Designing a minibinder against a GlcNAc-PI de-N-acetylase family protein

The target is a bacterial protein of the GlcNAc-PI de-N-acetylase family, or possibly one domain of it. Its binding site combines beta strands with neighboring helices and loops.

Target sequence: MYRRIQPHFVLTHSLQDPYNYDHPLASHLAQEARIIAQAEGYRPGEKIVAAPPVYCFEPHQPEQCNWKPDVLLDITAVWEKKYQAIQCMQGQEHLWEYYTRVALQRGVQAKRNIGITAARDIVHGEAFQSIFPRVTENLA

Starting minibinder, 65 residues: SDPRETAEAVILREPVLQDVVEERGYKSAMLLFIVYSREEDTLTFYGLVVTPEGERVEEISRRRS

Backbone model:
Amino acid sequence: MYRRIQPHFVLTHSLQDPYNYDHPLASHLAQEARIIAQAEGYRPGEKIVAAPPVYCFEPHQPEQCNWKPDVLLDITAVWEKKYQAIQCMQGQEHLWEYYTRVALQRGVQAKRNIGITAARDIVHGEAFQSIFPRVTENLA
Amino acid sequence: SDPRETAEAVILREPVLQDVVEERGYKSAMLLFIVYSREEDTLTFYGLVVTPEGERVEEISRRRS
């Protein structure tokens, strides 16, 4: 299965989480799956497929998780769909407002970072931390 | 890059877990990771599921992005 999929990216949990031990275990498993998928997808005589980037979701207390975002995703166009998905957490309605505030804060951060000339109306954002550095031939 | 492809991976986490637990009668499920494939334009969700028989890693959902 993995060897027939050429992944563009992988999303998982944070590398550290003193409040939820399952999250770092999931992240470790995602990294192992990345290695296995590369090995299963390799074929002699074909181009070697680059390892996909792995991003981790923002945990509830990012400072305590040694988590710092280096990717900000503009989710303004799909925010209503996300809000409906958040509402699937029946019995945890206090989190609907929490995730809304997080999305609004990351939207402000994203807008500030793209600069005044970008002409994008970013309202809601989603933050990620990259587990592996970007490999590139130029800094542009 | 199409922002809908990445954004759907982010927004579908919770509904996918709830649907799988209810549909398959699992005791619980925890999301492990999501893989996006551009060639297939799909999101594949992998979870650790708890069943009466034990725990296992499973492809719990695959959705066209």

Every structure and outcome here comes from computational prediction, not measurement.

In the starting model, the binder's first strand forms backbone hydrogen bonds along target residues His8 to His13, while its first helix reaches target Leu73, Lys81 and Phe128. Each variant is made from the running best, initially this starting design.

The Arg13Ile + Pro15Asn + Leu32Met change decreases the binder's predicted affinity. Beforehand, binder Arg13 rests against target Phe57, Pro15 against target Ala85 and Cys88, and Leu32 against target Ala26 and Leu29. The variant cannot be placed reliably, so which contacts suffer is unknown.

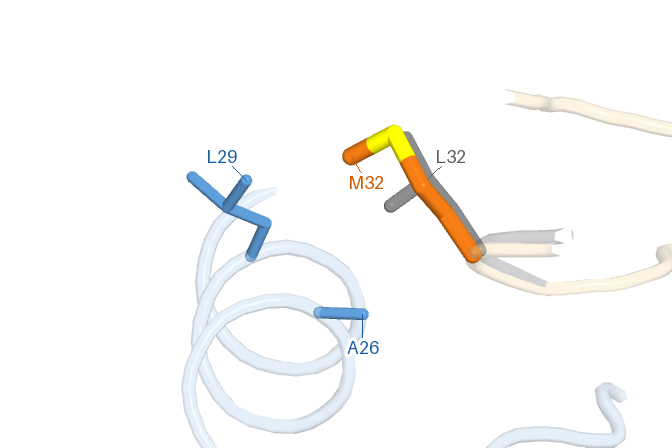
Leu32Met beside target Ala26 and Leu29, with the old side chain gray, the new one orange and target residues blue. These views use one predicted model apiece and draw its polar contacts as dashes; the text follows the consensus of the predictions, so the two can differ.

When Glu5Trp + Val10Glu + Gln18Val + Leu32Lys is introduced, the predicted complex is far weaker, and its geometry is uncertain. Charge is a plausible cause: binder Glu10 would sit near the likewise negative target Glu126, and binder Lys32 would face nonpolar target Ala26 and Leu29.

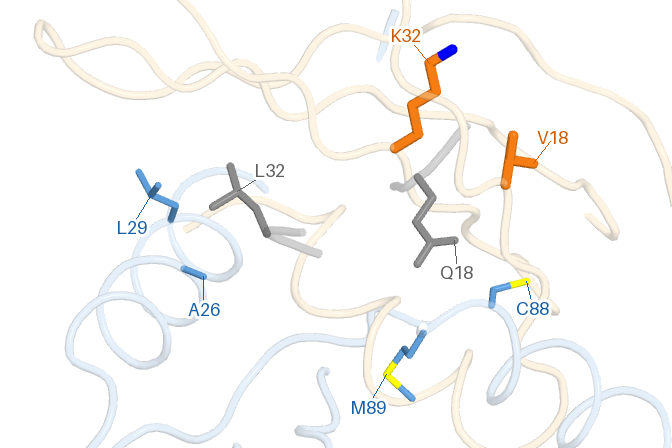
Leu32Lys and Gln18Val laid onto the earlier pose, with target Ala26, Leu29, Cys88 and Met89.

For Phe33Asn + Arg38Thr + Glu39Thr, the computed result is a loss of binding. Binder Phe33 lies among target Val10, Thr12, Ala30 and Ala33. Asparagine keeps the Ala30 contact and hydrogen bonds to target Tyr2 and Thr12, which may not repay the lost hydrophobic packing. Binder Thr38 also lacks arginine's hydrogen bond to target His8.

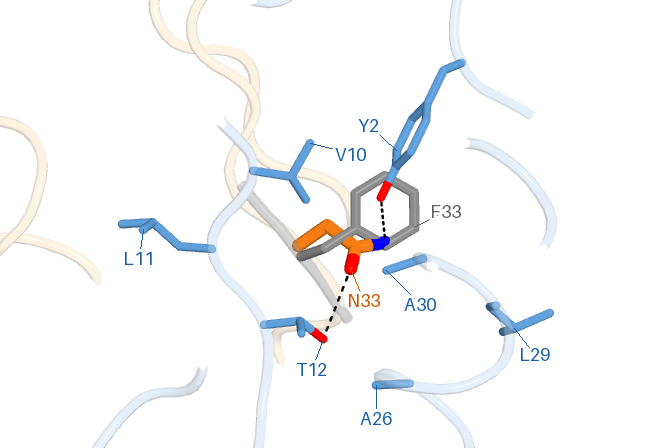
Phe33Asn among target Tyr2, Val10, Thr12 and Ala30.

Relative to the running best, Pro15Lys + Gln18Ile + Glu39Tyr is predicted to bind worse. Binder Pro15 had met target Ala85 and Cys88, and binder Glu39 had met target Gln6. The binder now docks differently, and none of the new side chains holds a consistent contact.

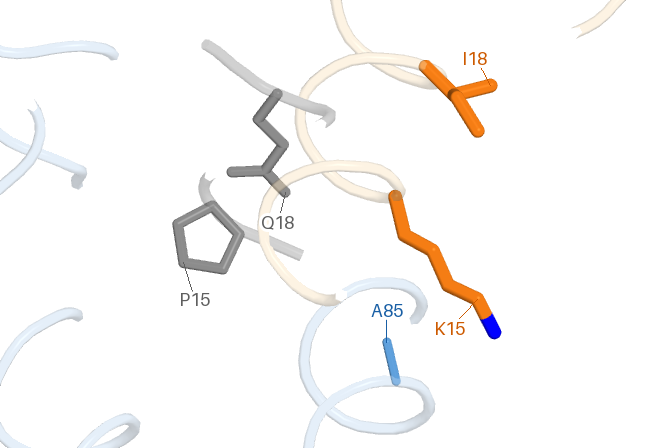
Pro15Lys and Gln18Ile with target Ala85, the old binder laid onto the new pose.

The Ala7Asn + Met30Gln + Phe33Tyr variant is expected to bind about as tightly as the running best. Binder Gln30 gives up methionine's packing with target Asp22 and His23, while Tyr33 keeps an aromatic ring against target Thr12 and reaches Leu29. The exchange seems tolerable, but the starting design stays.

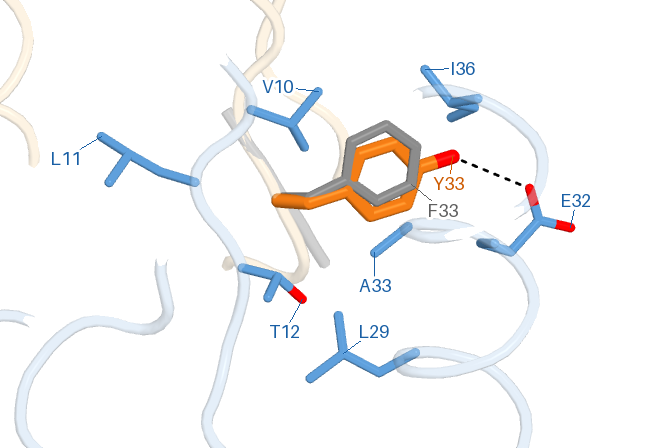
Phe33Tyr near target Val10, Thr12, Leu29 and Ala33.

As a variant of the running best, Pro3Ala + Thr6Val + Glu40Arg is a stronger predicted binder. Valine replaces threonine's hydroxyl with a methyl group, keeping target Phe9 and Leu73 and adding Phe128, a sensible match for such a hydrophobic patch. Binder Ala3 gains target Ile75, and binder Arg40 forms a salt bridge with the target's Glu40. Any of these could help, and all three substitutions carry forward.

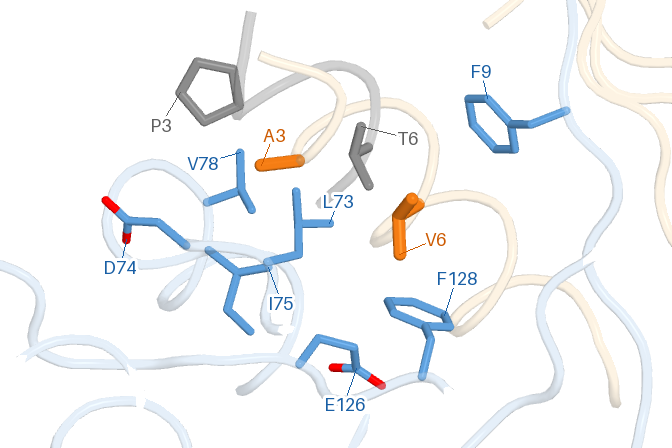
Thr6Val and Pro3Ala with target Phe9, Leu73, Ile75 and Phe128.

The Val6Gly + Ala9Glu + Leu32Val change sharply decreases modelled affinity. Glycine abandons target Phe9, Leu73 and Phe128 and may also loosen the binder's helix. Binder Glu9 finds no lasting partner. Binder Val32 keeps the backbone bond to target Thr12 and the contact with Leu29, so the helix substitutions look more responsible.

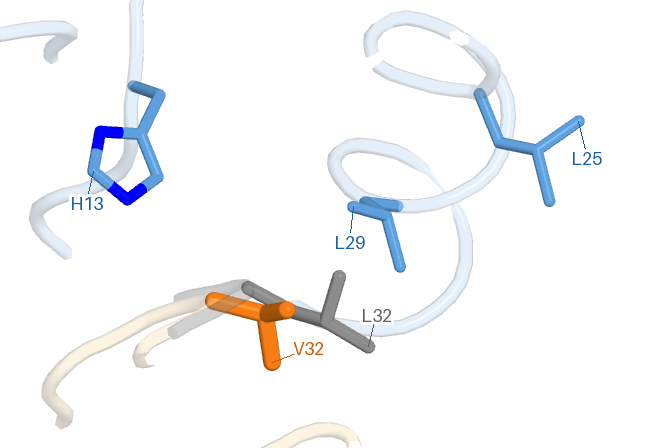
Leu32Val with target His13, Leu25 and Leu29.

With Asp2Gln + Arg13Ala + Tyr36Leu + Arg62Gln, the predicted complex is much weaker. Binder Gln2 and Leu36 both stay against target Phe9, and the strand pairing there survives. The clearer losses involve the binder's arginines: Arg13 had leaned on target Phe57, and Arg62 had formed a salt bridge with target Glu40.

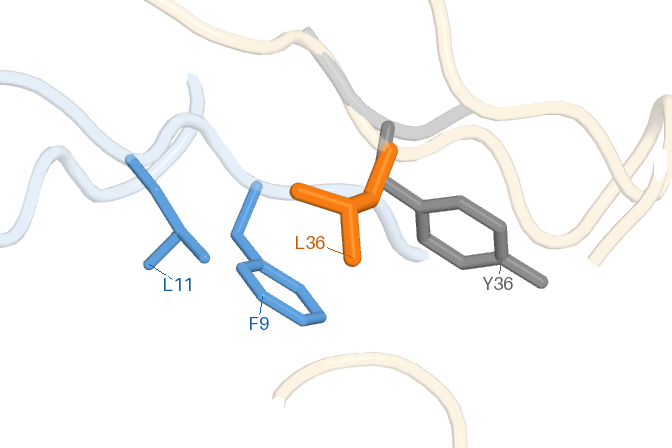
Tyr36Leu beside target Phe9 and Leu11.

For Asp2Tyr + Ala9Phe + Leu32Val, the result is a large loss in predicted binding. Binder Ala9 only grazes target Leu11, whereas phenylalanine meets target His13, His23 and Phe57 in a different docking arrangement. Binder position 2 loses target Phe9. The bulky ring at position 9 may not fit the earlier arrangement.

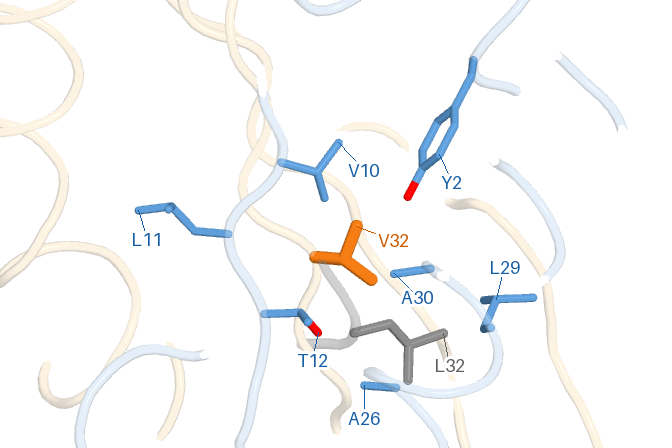
Leu32Val with target Leu11, Thr12, Ala26 and Leu29.

Compared with the running best, Leu32Phe + Ile34Leu + Val35Thr is predicted to bind about the same. Binder Phe32 covers target Ala26 and Leu29, Leu34 lies against target Leu11 and Phe57, and both retain their backbone hydrogen bonds. These strand positions appear to accept other hydrophobic shapes, though the variant is not kept.

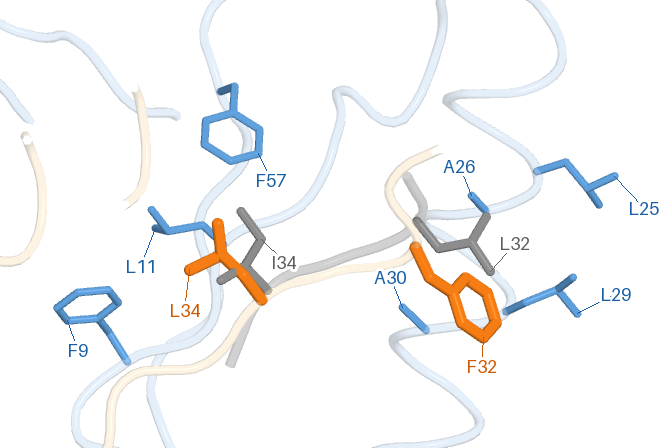
Leu32Phe and Ile34Leu with target Leu11, Ala26, Leu29 and Phe57.

The Ile11Asp + Val35Asn + Tyr46Met variant binds about as tightly as the running best in the model, and is set aside. Binder Asp11 gains a salt bridge to target Lys82, while Met46 loses tyrosine's contact with target Ile36 and hydrogen bond to target Glu40. Binder Arg40 also loses its salt bridge, so gains and losses may cancel.

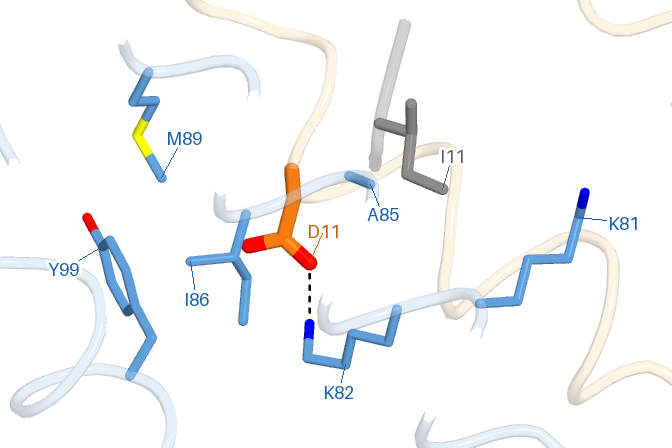
Ile11Asp among target Lys81, Lys82, Ala85 and Ile86.

Ile11Met + Glu14Arg + Val35Ala + Leu48Lys makes a stronger predicted binder. Binder Leu48 had only brushed target Leu25, but lysine forms a salt bridge with target Asp22. Binder Met11 keeps target Lys81, Lys82 and Ala85, Ala35 meets target Pro7, and Arg14 skims target Met89. The new charge pair is an attractive explanation, but the whole binder also shifts, so credit is uncertain. All four substitutions join the running best.

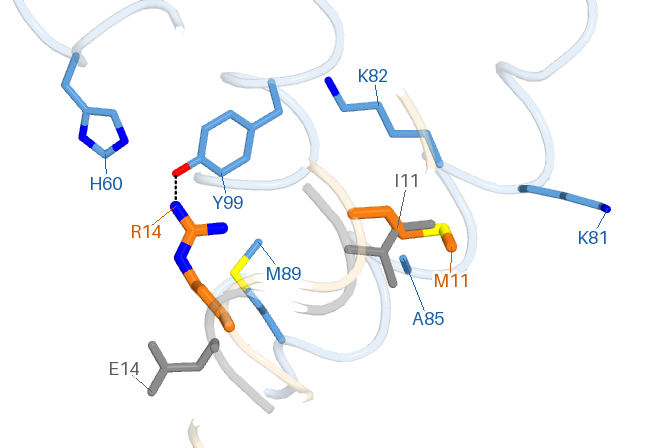
Ile11Met and Glu14Arg with target Lys81, Lys82, Ala85 and Met89.

The Glu5Asp + Val6Ala + Phe33Met + Glu59Tyr change lowers computed affinity. The smaller binder Ala6 no longer reaches target Leu73, and Met33 loses the ring's contacts with target Met1, Thr12 and Leu29. Binder Tyr59 gives up a salt bridge to target Arg4. Thinner packing and lost charge pairing could both contribute.

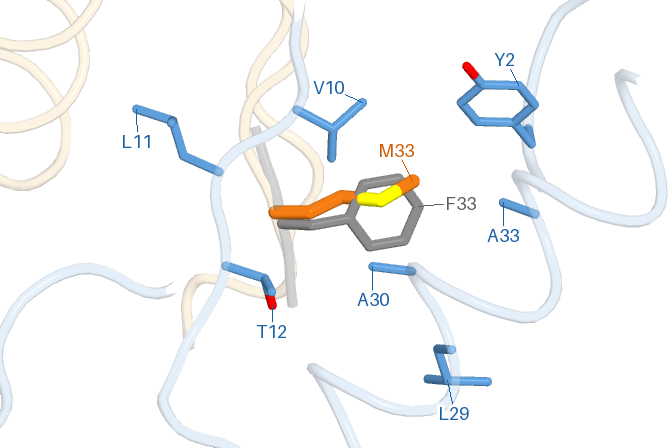
Phe33Met among target Tyr2, Val10, Thr12, Leu29 and Ala30.

When Met11Asp + Leu32Val + Phe33Ile is introduced, predicted binding is essentially no different, and the running best stands. Binder Asp11 again pairs with target Lys82, perhaps offsetting the reduced reach of Val32 and Ile33, which both lose target Leu29. This suggests that Leu32Val alone does not explain the earlier large losses.

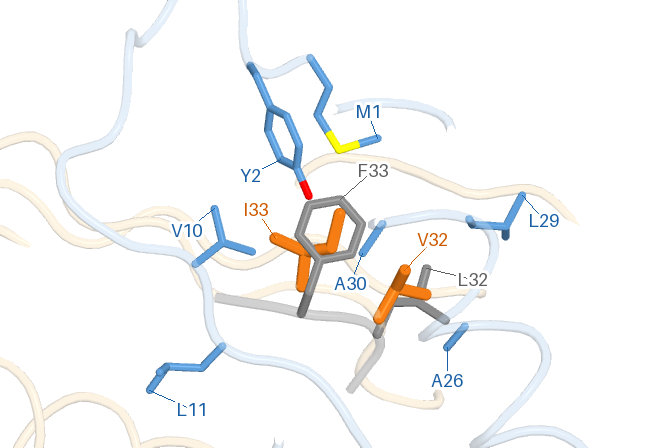
Phe33Ile and Leu32Val with target Met1, Tyr2, Ala26, Leu29 and Ala30.

For Arg14Lys + Tyr46Leu, the computed result is a large loss of binding. Binder Tyr46 by now rests on target Met1 and Ile5. Leucine holds neither, and the binder docks differently. Binder Arg14 had made little contact, so the missing ring is the likelier cause. Methionine was tolerated at position 46 earlier, but that was before the binder shifted.

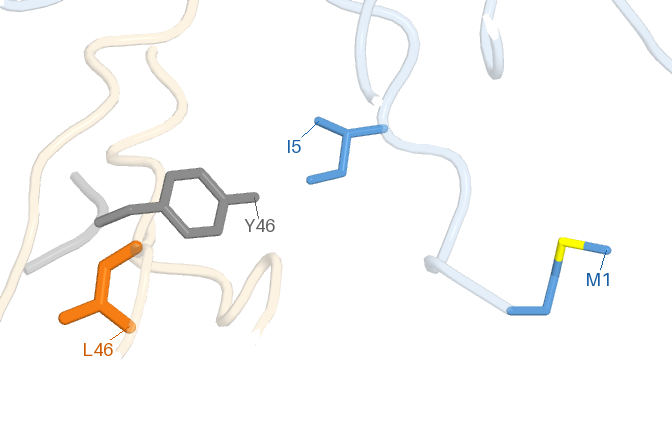
Tyr46Leu with target Met1 and Ile5.

Relative to the running best, Ala7Val + Tyr46Phe is predicted to bind better. Binder Ala7 reaches only target Val78, whereas valine also meets Ile75 and Lys82, apparently filling spare room. Binder Phe46 keeps the ring against target Met1 and Ile5, suggesting the hydroxyl is dispensable. Neither substitution is tested alone, and both carry forward.

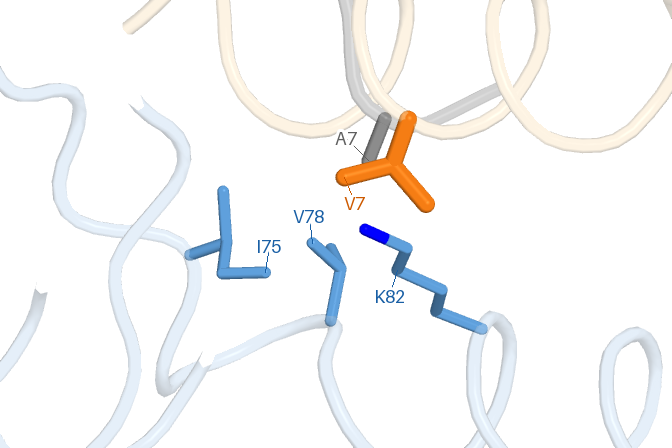
Ala7Val beside target Ile75, Val78 and Lys82.

The Glu5Arg + Ala9Ser + Thr44Leu + Arg62Tyr variant is expected to bind far less tightly than the running best. Binder Ser9 still grazes target Leu11, Leu44 keeps target Ile5, and replacing Arg62 even removes a positive charge near target Arg4. Binder Glu59 does lose its salt bridge to that arginine, but the contacts do not fully explain so large a drop.

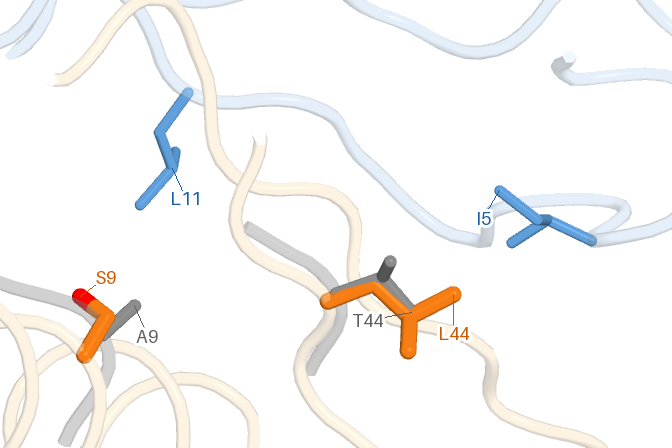
Thr44Leu and Ala9Ser with target Ile5 and Leu11.

The overall best design carries Pro3Ala + Thr6Val + Ala7Val + Ile11Met + Glu14Arg + Val35Ala + Glu40Arg + Tyr46Phe + Leu48Lys. It is predicted to bind far better than the start, with a confidently modelled interface.

Final sequence: SDAREVVEAVMLRRPVLQDVVEERGYKSAMLLFIAYSRERDTLTFFGKVVTPEGERVEEISRRRS

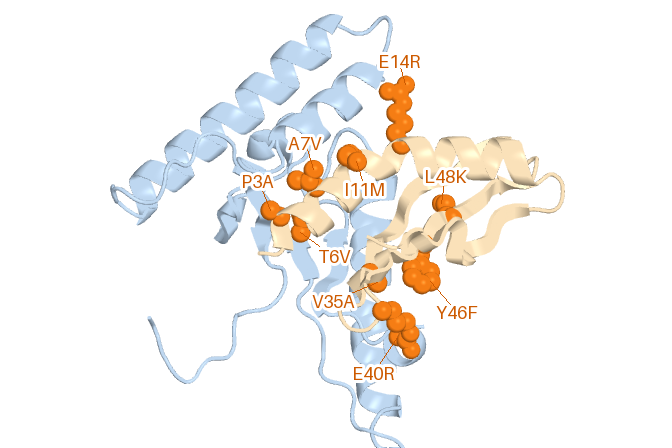
The final complex, with the target pale blue, the binder pale orange and side chains that differ from the start as orange spheres.

The predictions favor a binder whose residues 31 to 36 hydrogen bond through their backbone along target His8 to His13. Binder position 32 suits a hydrophobic side chain facing target Ala26 and Leu29. Position 33 suits phenylalanine, with tyrosine and isoleucine tolerated in combination. On the binder's helix, valines at 6 and 7 fit the surface running from target Phe9 and Phe128 to Ile75 and Val78, while position 11 accepts either a hydrophobic residue or an aspartate paired with target Lys82.

Around this core, the favored design sets an aromatic ring at 46 against target Met1 and Ile5, Lys48 opposite target Asp22, and Glu59 opposite target Arg4. The binder changes to avoid are shrinking Val6, placing a charge at 32, removing the ring at 46 in the final arrangement, and replacing Ala9 or Arg13. Each warning is an inference from variants with several substitutions.